The target is an MFS transporter from Actinomycetes, possibly just one domain of it.

Target sequence: MHWPAPVMVLDPSASTGPVLVTVEYRVPADHADAFTDAMEAVGRSRLRTGALRWDLFRDGSQPDTYLEVFAVAPWEEHERQHSGRLTGYDRSAEEKARSLLDPGHPFKVSHYLPARRNSG

Starting nanobody, numbered sequentially along the chain: EVQLVESGGGLVQTGDSLRLSCAASGSGFPILLAAWFRQAPGKQRELVARVSAIAPTKYADFAKVRFTISRDTAKQTVYLQMSSLRPEDTAVYYCAVIDIVGSYWGQGTQVTVSS

Backbone model:
């Protein structure tokens, strides 16, 4: 487990489309290159463990802010991938990235479900 | 849930030393990144020092000589040793911690340095 269990108001099991996960990071300028390098390993781990895509962006108006974005299959698959599968290698990659953040600005994880709820 | 409790603050005289402690409870994960911040009345919060599992320790200019940050991972505790205290060090001192699960702030401990 490499982030807190999400607080979900909507029933994610009713969704048939992917879940979009975003993680907002604040990174001190002197850690920017090391953070980007560490996040490449995180991205490879997410893709290897089931993410459909993965990207890392920098906020154009807040220069030390980064947004990690990845899509995973329906919520049940996402939950399985994260609740029971953290290996030493995967954990090491995330620990490195976390060690490079700005401790004054908590990172934030968000989960977005498909806007359309029918299972159709 | 992880909670951070700062302690060790108080009223001291110019030239005294204090050791601040920040104890993390509720998690079995190692502290990966920790820092002390301070905020004086009417001023913005500022970094005092940070320590990381992999990055070099960083100190604010005012802290480089007089303060030392450290961690005790067995106790899940972060320390700030402050020496040669001055009235301008008067502030609420806050601990911030990141582990693999989350980011946490303490509620703060007051340090008051009299002349």
């Amino acid at each position: 487990m490499h982030w807190p269990a999400p607080v979900m108001v909507l029933d994610p099991s009713a969704s048939t489309g992917p879940v979009l996960v975003t993680v907002e990071y604040r990174v001190p300028a002197d850690h920017a290159d090391a953070f980007t390098d560490a996040m490449e390993a995180v991205g490879r781990s997410r893709l290897r463990t089931g993410a459909l895509r993965w990207d890392l962006f920098r906020d154009g108006s807040q220069p030390d802010t980064y947004l990690e974005v990845f899509a995973v299959a329906p919520w049940e698959e996402h939950e399985r991938q994260h609740s029971g599968r953290l290996t030493g290698y995967d954990r090491s990659a995330e620990e490195k990235a976390r060690s490079l953040l700005d401790p004054g600005h908590p990172f934030k994880v968000s989960h977005y479900l498909p806007a359309r709820r029918n299972s159709g | 849930e992880v909670q951070l409790v700062e302690s060790g603050g108080g009223l001291v005289q110019t030239g005294d030393s204090l050791r601040l402690s920040c104890a993390a409870s509720g998690s079995g994960f190692p502290i990966l990144l920790a820092a002390w911040f301070r905020q004086a009345p009417g001023k913005q919060r500022e970094l005092v020092a940070r320590v990381s599992a992999i990055a070099p320790t960083k100190y604010a200019d005012f802290a480089k000589v007089r303060f030392t940050i450290s961690r005790d991972t067995a106790k899940q505790t972060v320390y700030l040793q402050m020496s040669s205290l001055r009235p301008e060090d008067t502030a609420v001192y806050y601990c911030a911690v990141i582990d693999i699960v989350g980011s946490y702030w303490g509620q703060g401990t007051q340090v008051t340095v009299s002349s």

All structures and binding outcomes here are computer predictions, with none measured experimentally.

## Mutant 1: I100T

The CDR3 edit I100T lowers predicted affinity relative to the starting nanobody, which remains the template. Binder Ile100 rests against the target's Glu94 and Glu95, with its backbone hydrogen-bonded to Arg98. The mutant cannot be placed reliably, perhaps because the smaller, more polar threonine covers the glutamates' carbon stems poorly.

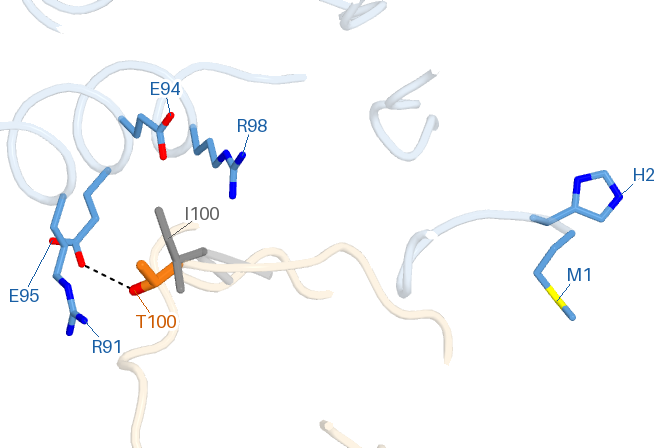
I100T near target Glu94, Glu95 and Arg98, with the old side chain gray, the new one orange and target residues blue. Only one of the repeated predictions is pictured each time, with dashes for its possible hydrogen bonds; the text follows the consensus of the predictions, so the two can differ.

## Mutant 2: R50M/A55L

With R50M/A55L in CDR2, the nanobody is predicted to bind far worse. Binder Arg50 forms a salt bridge with target Asp30, hydrogen-bonds to His31 and lies against Pro28 and Pro103, while binder Ala55 touches His31. Methionine cannot keep the salt bridge and leucine may crowd the histidine, so either could explain why no dependable pose emerges.

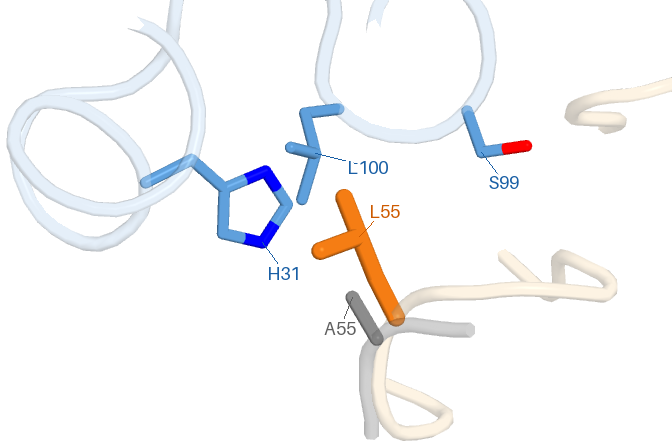
A55L near target His31, Ser99 and Leu100, overlaid on the template's pose.

## Mutant 3: V101L

Predicted affinity is lower for V101L. Valine at this CDR3 position meets target Pro4, whereas leucine meets Trp3 instead. Both are hydrophobic, so the shorter, branched valine presumably has the better shape for this spot.

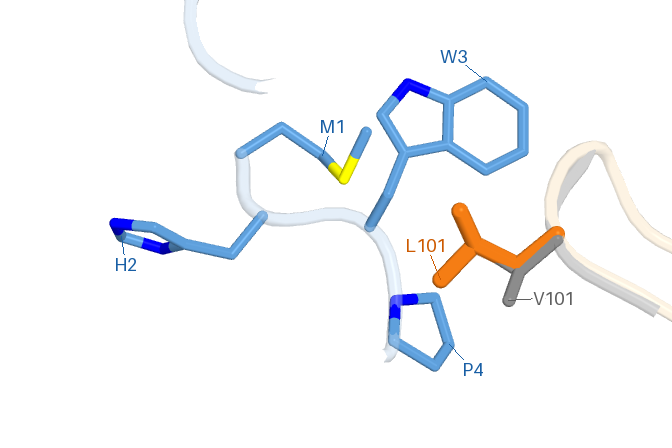
V101L beside target Trp3 and Pro4.

## Mutant 4: L33K/S52Y

L33K/S52Y is predicted to bind much worse. In CDR1, Leu33 sits against the target's Leu101 and Pro103, and in CDR2, Ser52 hydrogen-bonds to the backbone of target Ser99. The mutant has no convincing binding mode. A charge on a nonpolar patch and a large ring in place of a compact hydroxyl are both plausible causes.

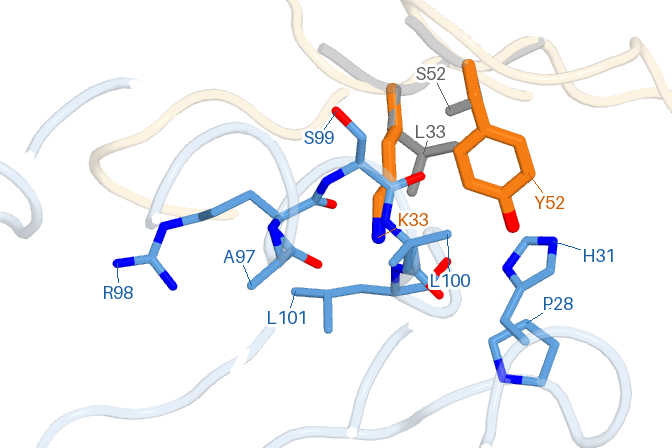
L33K/S52Y near target Ser99 and Leu101, superimposed on the template's pose.

## Mutant 5: L32I/R50K

Predicted affinity falls sharply with L32I/R50K. Binder Leu32, in CDR1, lies along target Glu95 and Arg98, and binder Arg50 pairs with Asp30. Although both edits are conservative, the mutant's position is uncertain. Lysine may fail to reproduce arginine's reach and flat hydrogen-bonding group, but the altered branching at position 32 could also contribute.

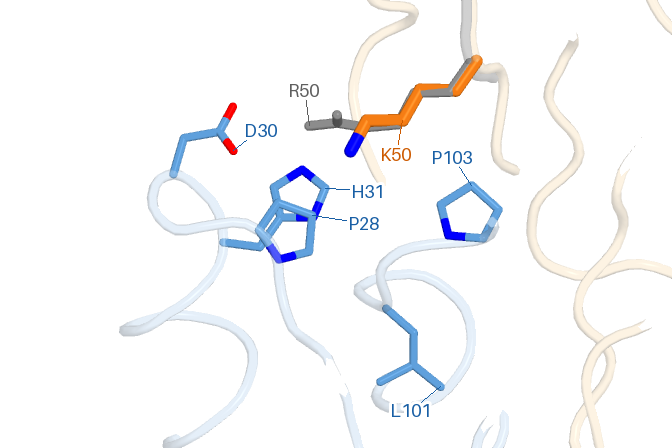
R50K near target Pro28, Asp30 and His31, shown in the template's pose.

## Mutant 6: D99N

D99N is predicted to bind better and becomes the template. In CDR3, Asp99 only grazes target Arg98, and asparagine grazes both Arg98 and Phe107. Elsewhere, binder Arg50 loses its hydrogen bond to His31. These contacts do not explain the gain, which might reflect the removed charge or a change in loop shape.

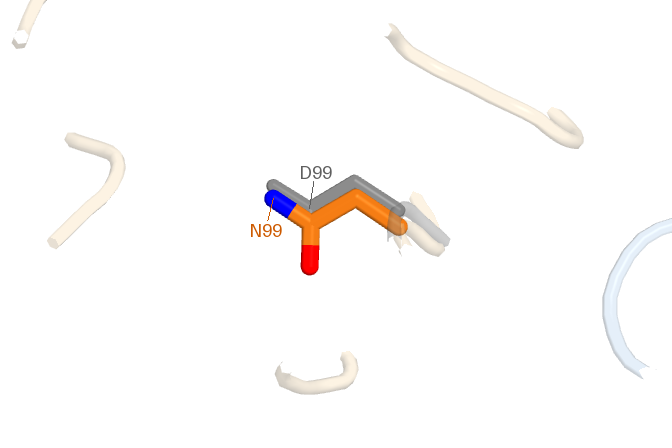
D99N, with no target residue close enough to be drawn.

## Mutant 7: I100D/G102I

The CDR3 pair I100D/G102I gives far lower predicted affinity. In the template, binder Ile100 nestles among target Trp3, Leu86, Glu94 and Glu95, and binder Gly102 just brushes Phe107. No reliable pose is found. Aspartate would probably repel the glutamates, and replacing the flexible glycine may strain the loop.

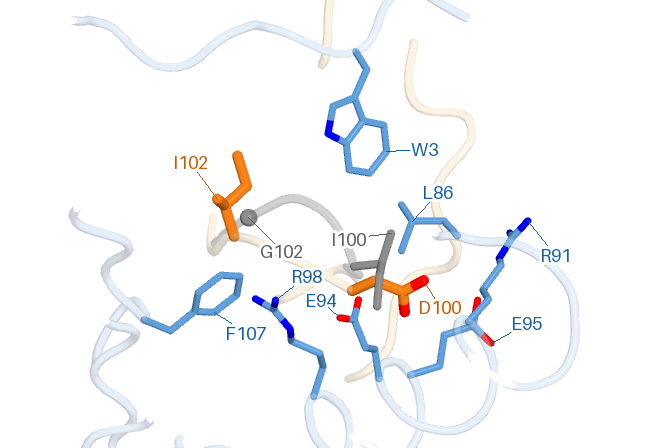
I100D/G102I near target Glu94, Glu95 and Phe107, overlaid on the template's pose.

## Mutant 8: L32S/I100L

L32S/I100L raises predicted affinity, and both edits are carried forward. Serine at binder position 32 keeps target Arg98 but exchanges Glu95 for Ser99. Leucine at binder position 100 gives up Trp3, Leu86 and Glu95, retains Glu94 and forms a backbone hydrogen bond to Arg98, a residue that binder Ile98 now also contacts. The loops may settle more closely around that arginine, though neither edit can be credited alone.

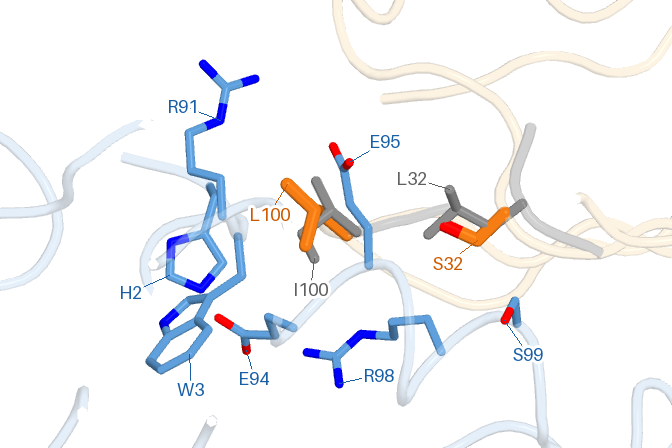
L32S/I100L beside target Glu94, Glu95, Arg98 and Ser99.

## Mutant 9: L100Y

The nanobody is predicted to bind worse with L100Y. Tyrosine preserves leucine's contact with target Glu94 and its backbone bond to Arg98, while adding packing against Arg91 and Glu95 and a hydrogen bond to Glu94. The extra contacts leave the decline unexplained, although the ring may be too bulky to sit comfortably.

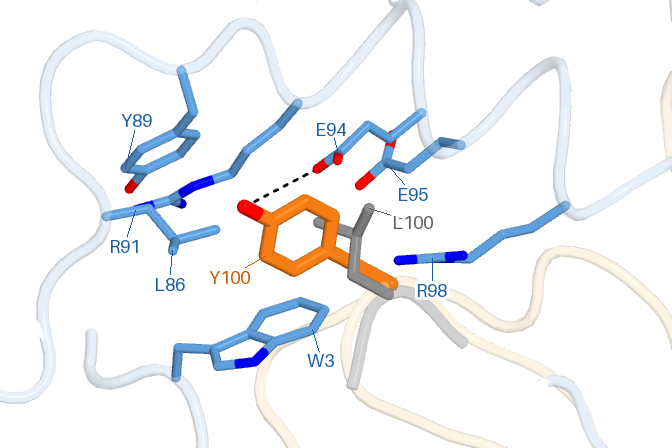
L100Y among target Arg91, Glu94, Glu95 and Arg98.

## Mutant 10: F29Y/L33Y

A large drop in predicted affinity follows the CDR1 edits F29Y/L33Y. Binder Phe29 leans on target His2 and Arg91, and binder Leu33 fits against Ser99, Leu101 and Pro103. The mutant has no well-defined placement. Position 29 gains only a hydroxyl, so crowding by the new ring at position 33 seems the likelier cause.

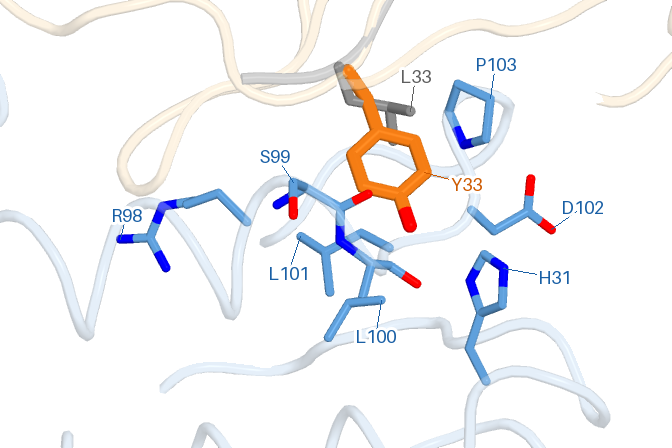
L33Y near target Ser99, Leu101 and Pro103, superimposed on the template's pose.

## Mutant 11: L33Y/A55H

L33Y/A55H is also predicted to bind far worse. It enlarges both binder Leu33, beside target Leu101 and Pro103, and binder Ala55, beside His31, and again yields no trustworthy pose. The recurrence of L33Y suggests limited room at that position, without clearing the histidine of blame.

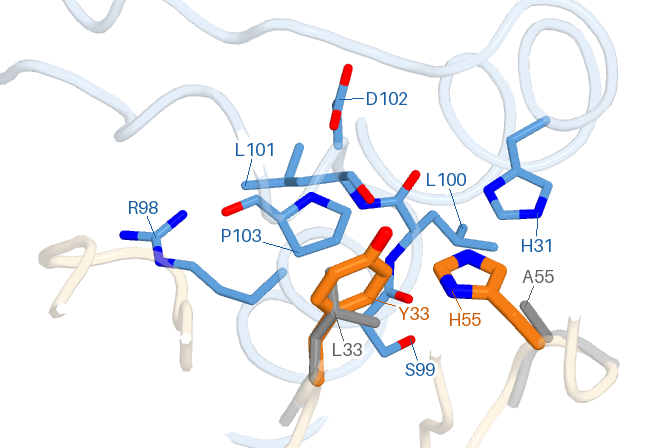
L33Y/A55H near target His31, Leu101 and Pro103, shown in the template's pose.

## Mutant 12: F29Y/L100V

Predicted affinity is essentially unchanged by F29Y/L100V, and the template stays. Binder Tyr29 makes no consistent contact where phenylalanine met target His2 and Arg91. Binder Val100 keeps Glu94 and the backbone bond to Arg98, and adds Glu95. Both edits appear tolerable, unless their effects cancel.

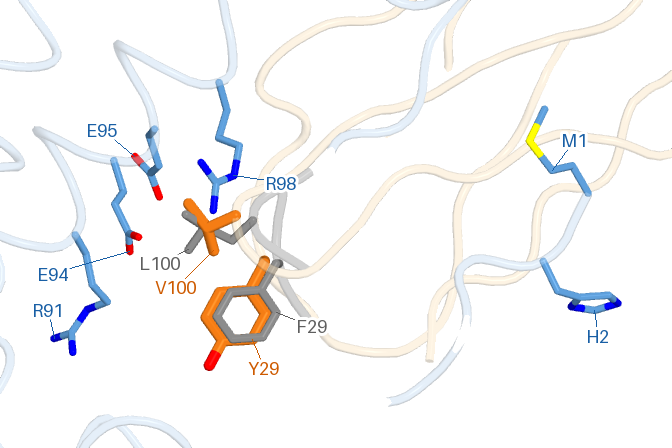
F29Y/L100V near target His2, Arg91, Glu94 and Glu95.

## Mutant 13: F29Y/S103R

F29Y/S103R is predicted to bind better and takes over as the template. Here binder Tyr29 retains target His2 and Arg91. In CDR3, Ser103 touches target Pro106 and hydrogen-bonds to the backbone of Phe107. Arginine instead bonds to the backbone of target Pro103 and Gly104 and lies along His105 and Pro106.

Binder Pro30 and Arg50 also pick up Glu95 and Pro28, respectively, while framework Trp105 loses Gly104. Arginine suits a loop with exposed backbone carbonyls and is the likelier source of the gain, although it is not tested alone.

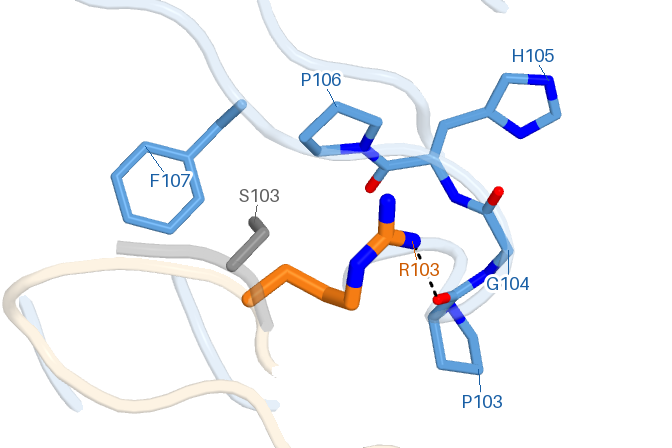
S103R against target Pro103, Gly104, His105 and Pro106.

## Mutant 14: S32L/A55V

With S32L/A55V, predicted affinity is much lower. Binder Ser32 touches target Arg98 and Ser99, binder Ala55 touches His31, and enlarging both leaves no credible pose. Earlier templates accommodate leucine at position 32, so suspicion falls more on valine crowding the histidine.

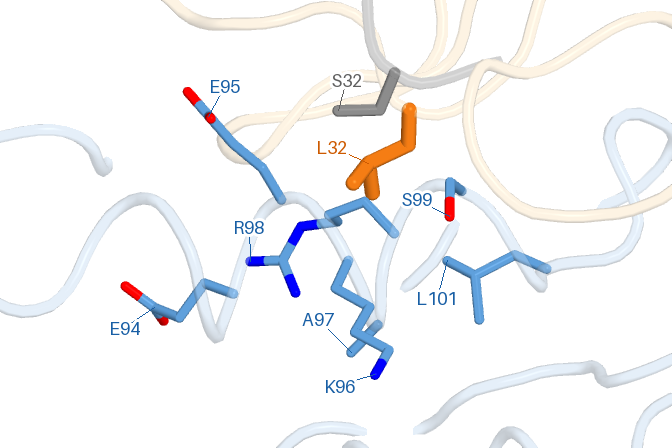
S32L near target Glu95, Arg98 and Ser99, overlaid on the template's pose.

## Mutant 15: S32I/R103W

S32I/R103W is predicted to bind far worse. Binder Ile32 adds target Glu95 to serine's contacts, as binder Pro30 loses it. Tryptophan packs against target Pro103, Gly104 and Pro106 and keeps the backbone hydrogen bond to Pro103, but loses the bond to Gly104 and the contact with His105.

Binder Ile54 also shifts from target Leu100 to Ser99, and binder Asn99 gains a backbone bond to Arg98. These additions apparently fail to compensate, though the edits' separate effects are unknown.

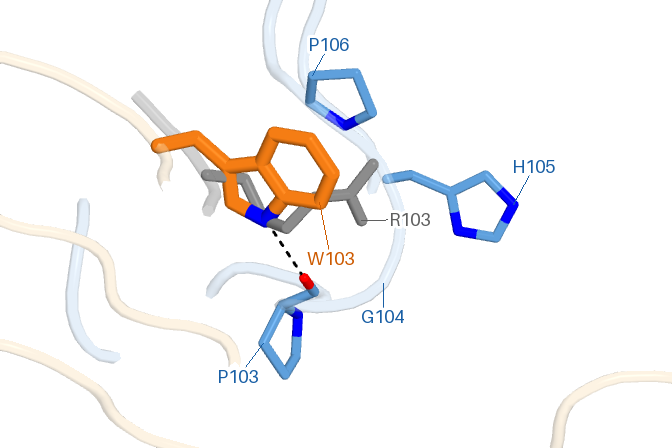
R103W beside target Pro103, Gly104 and Pro106.

## Mutant 16: R103Y

On its own, R103Y greatly lowers predicted affinity. Tyrosine spreads over target Pro103, His105, Pro106 and Phe107 and still bonds to the Pro103 backbone. As with tryptophan, however, the Gly104 bond disappears and binder Pro30 leaves Glu95. This loop seems to reward arginine's charge and hydrogen-bond donors more than aromatic surface.

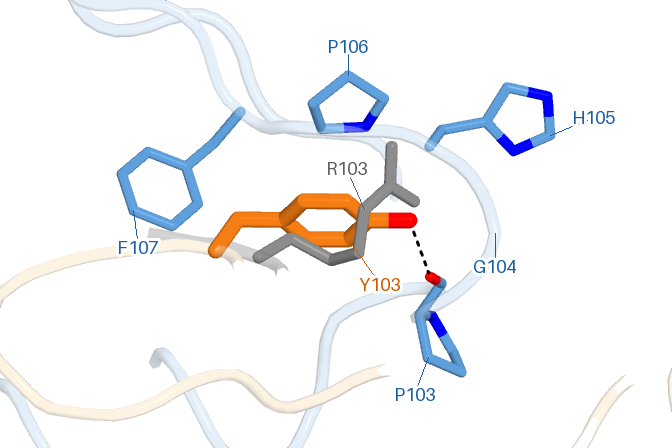
R103Y along the target segment from Pro103 to Phe107.

## Mutant 17: L100I/R103S

Restoring two starting residues with L100I/R103S gives a mutant predicted to bind worse. Binder Ile100 keeps leucine's contacts with target His2, Arg91, Glu94 and Arg98, and adds Glu95. Binder Ser103 regains the Phe107 backbone bond but forfeits arginine's bonds to Pro103 and Gly104.

Other contacts rearrange, with binder Arg50 regaining its bond to His31 while binder Pro30 and Ala55 lose their partners. The result fits a preference for arginine at position 103, without excluding a cost from isoleucine.

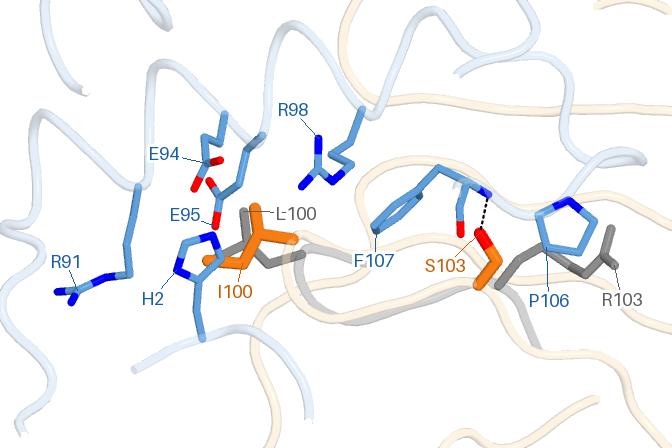
L100I/R103S near target Glu94, Arg98, Pro106 and Phe107.

## Mutant 18: I54Y/I98F

Predicted affinity is far lower for I54Y/I98F. In CDR2, tyrosine keeps Ile54's contact with target Lys96 but trades Leu100 for Ser99. In CDR3, phenylalanine keeps Ile98's contacts with Leu101, Pro103 and Phe107 but trades Arg98 for Pro106. Binder Arg50 recovers its His31 bond, and binder Pro30 loses Glu95. Either ring may disturb a fit better suited to isoleucine.

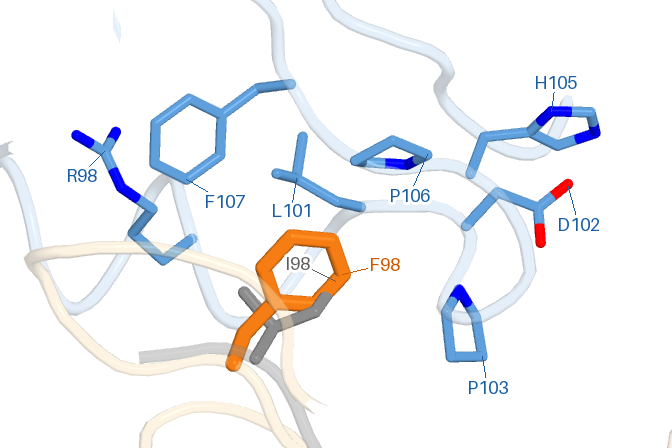
I98F among target Arg98, Leu101, Pro103 and Phe107.

## The resulting design

The best design is mutant 13, carrying F29Y/L32S/D99N/I100L/S103R. It is predicted to bind far better than the starting nanobody, although confidence in its modelled interface is only moderate.

Final sequence: EVQLVESGGGLVQTGDSLRLSCAASGSGYPISLAAWFRQAPGKQRELVARVSAIAPTKYADFAKVRFTISRDTAKQTVYLQMSSLRPEDTAVYYCAVINLVGRYWGQGTQVTVSS

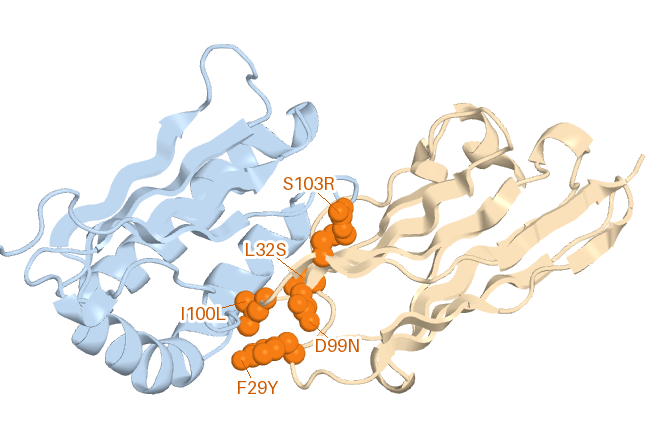
The final complex, with the target pale blue, the binder pale orange and side chains that differ from the start as orange spheres.

The predictions favor a binder that grips the target's loop from Leu101 to Phe107 and the helix before it. Aliphatic Leu33 and Ile98 of the binder cover target Leu101 and Pro103, supported by Ala35 and framework Phe37. Arginine is favored at binder position 103, for the loop's backbone, and at position 50, opposite Asp30.

Along the helix, the predictions favor small binder residues at positions 32 and 52, isoleucine at 54, and a medium aliphatic residue such as leucine at 100, whose backbone bonds to target Arg98. They also favor asparagine over aspartate at binder position 99, alanine at 55 and valine at 101, while 29 accepts phenylalanine or tyrosine.

Edits to avoid include threonine or tyrosine at binder position 100 and aromatic replacements for Arg103. Replacing Arg50, enlarging Ala55, and putting rings at 33, 52, 54 or 98 or aspartate at 100 also look unfavorable, though that evidence comes only from paired edits.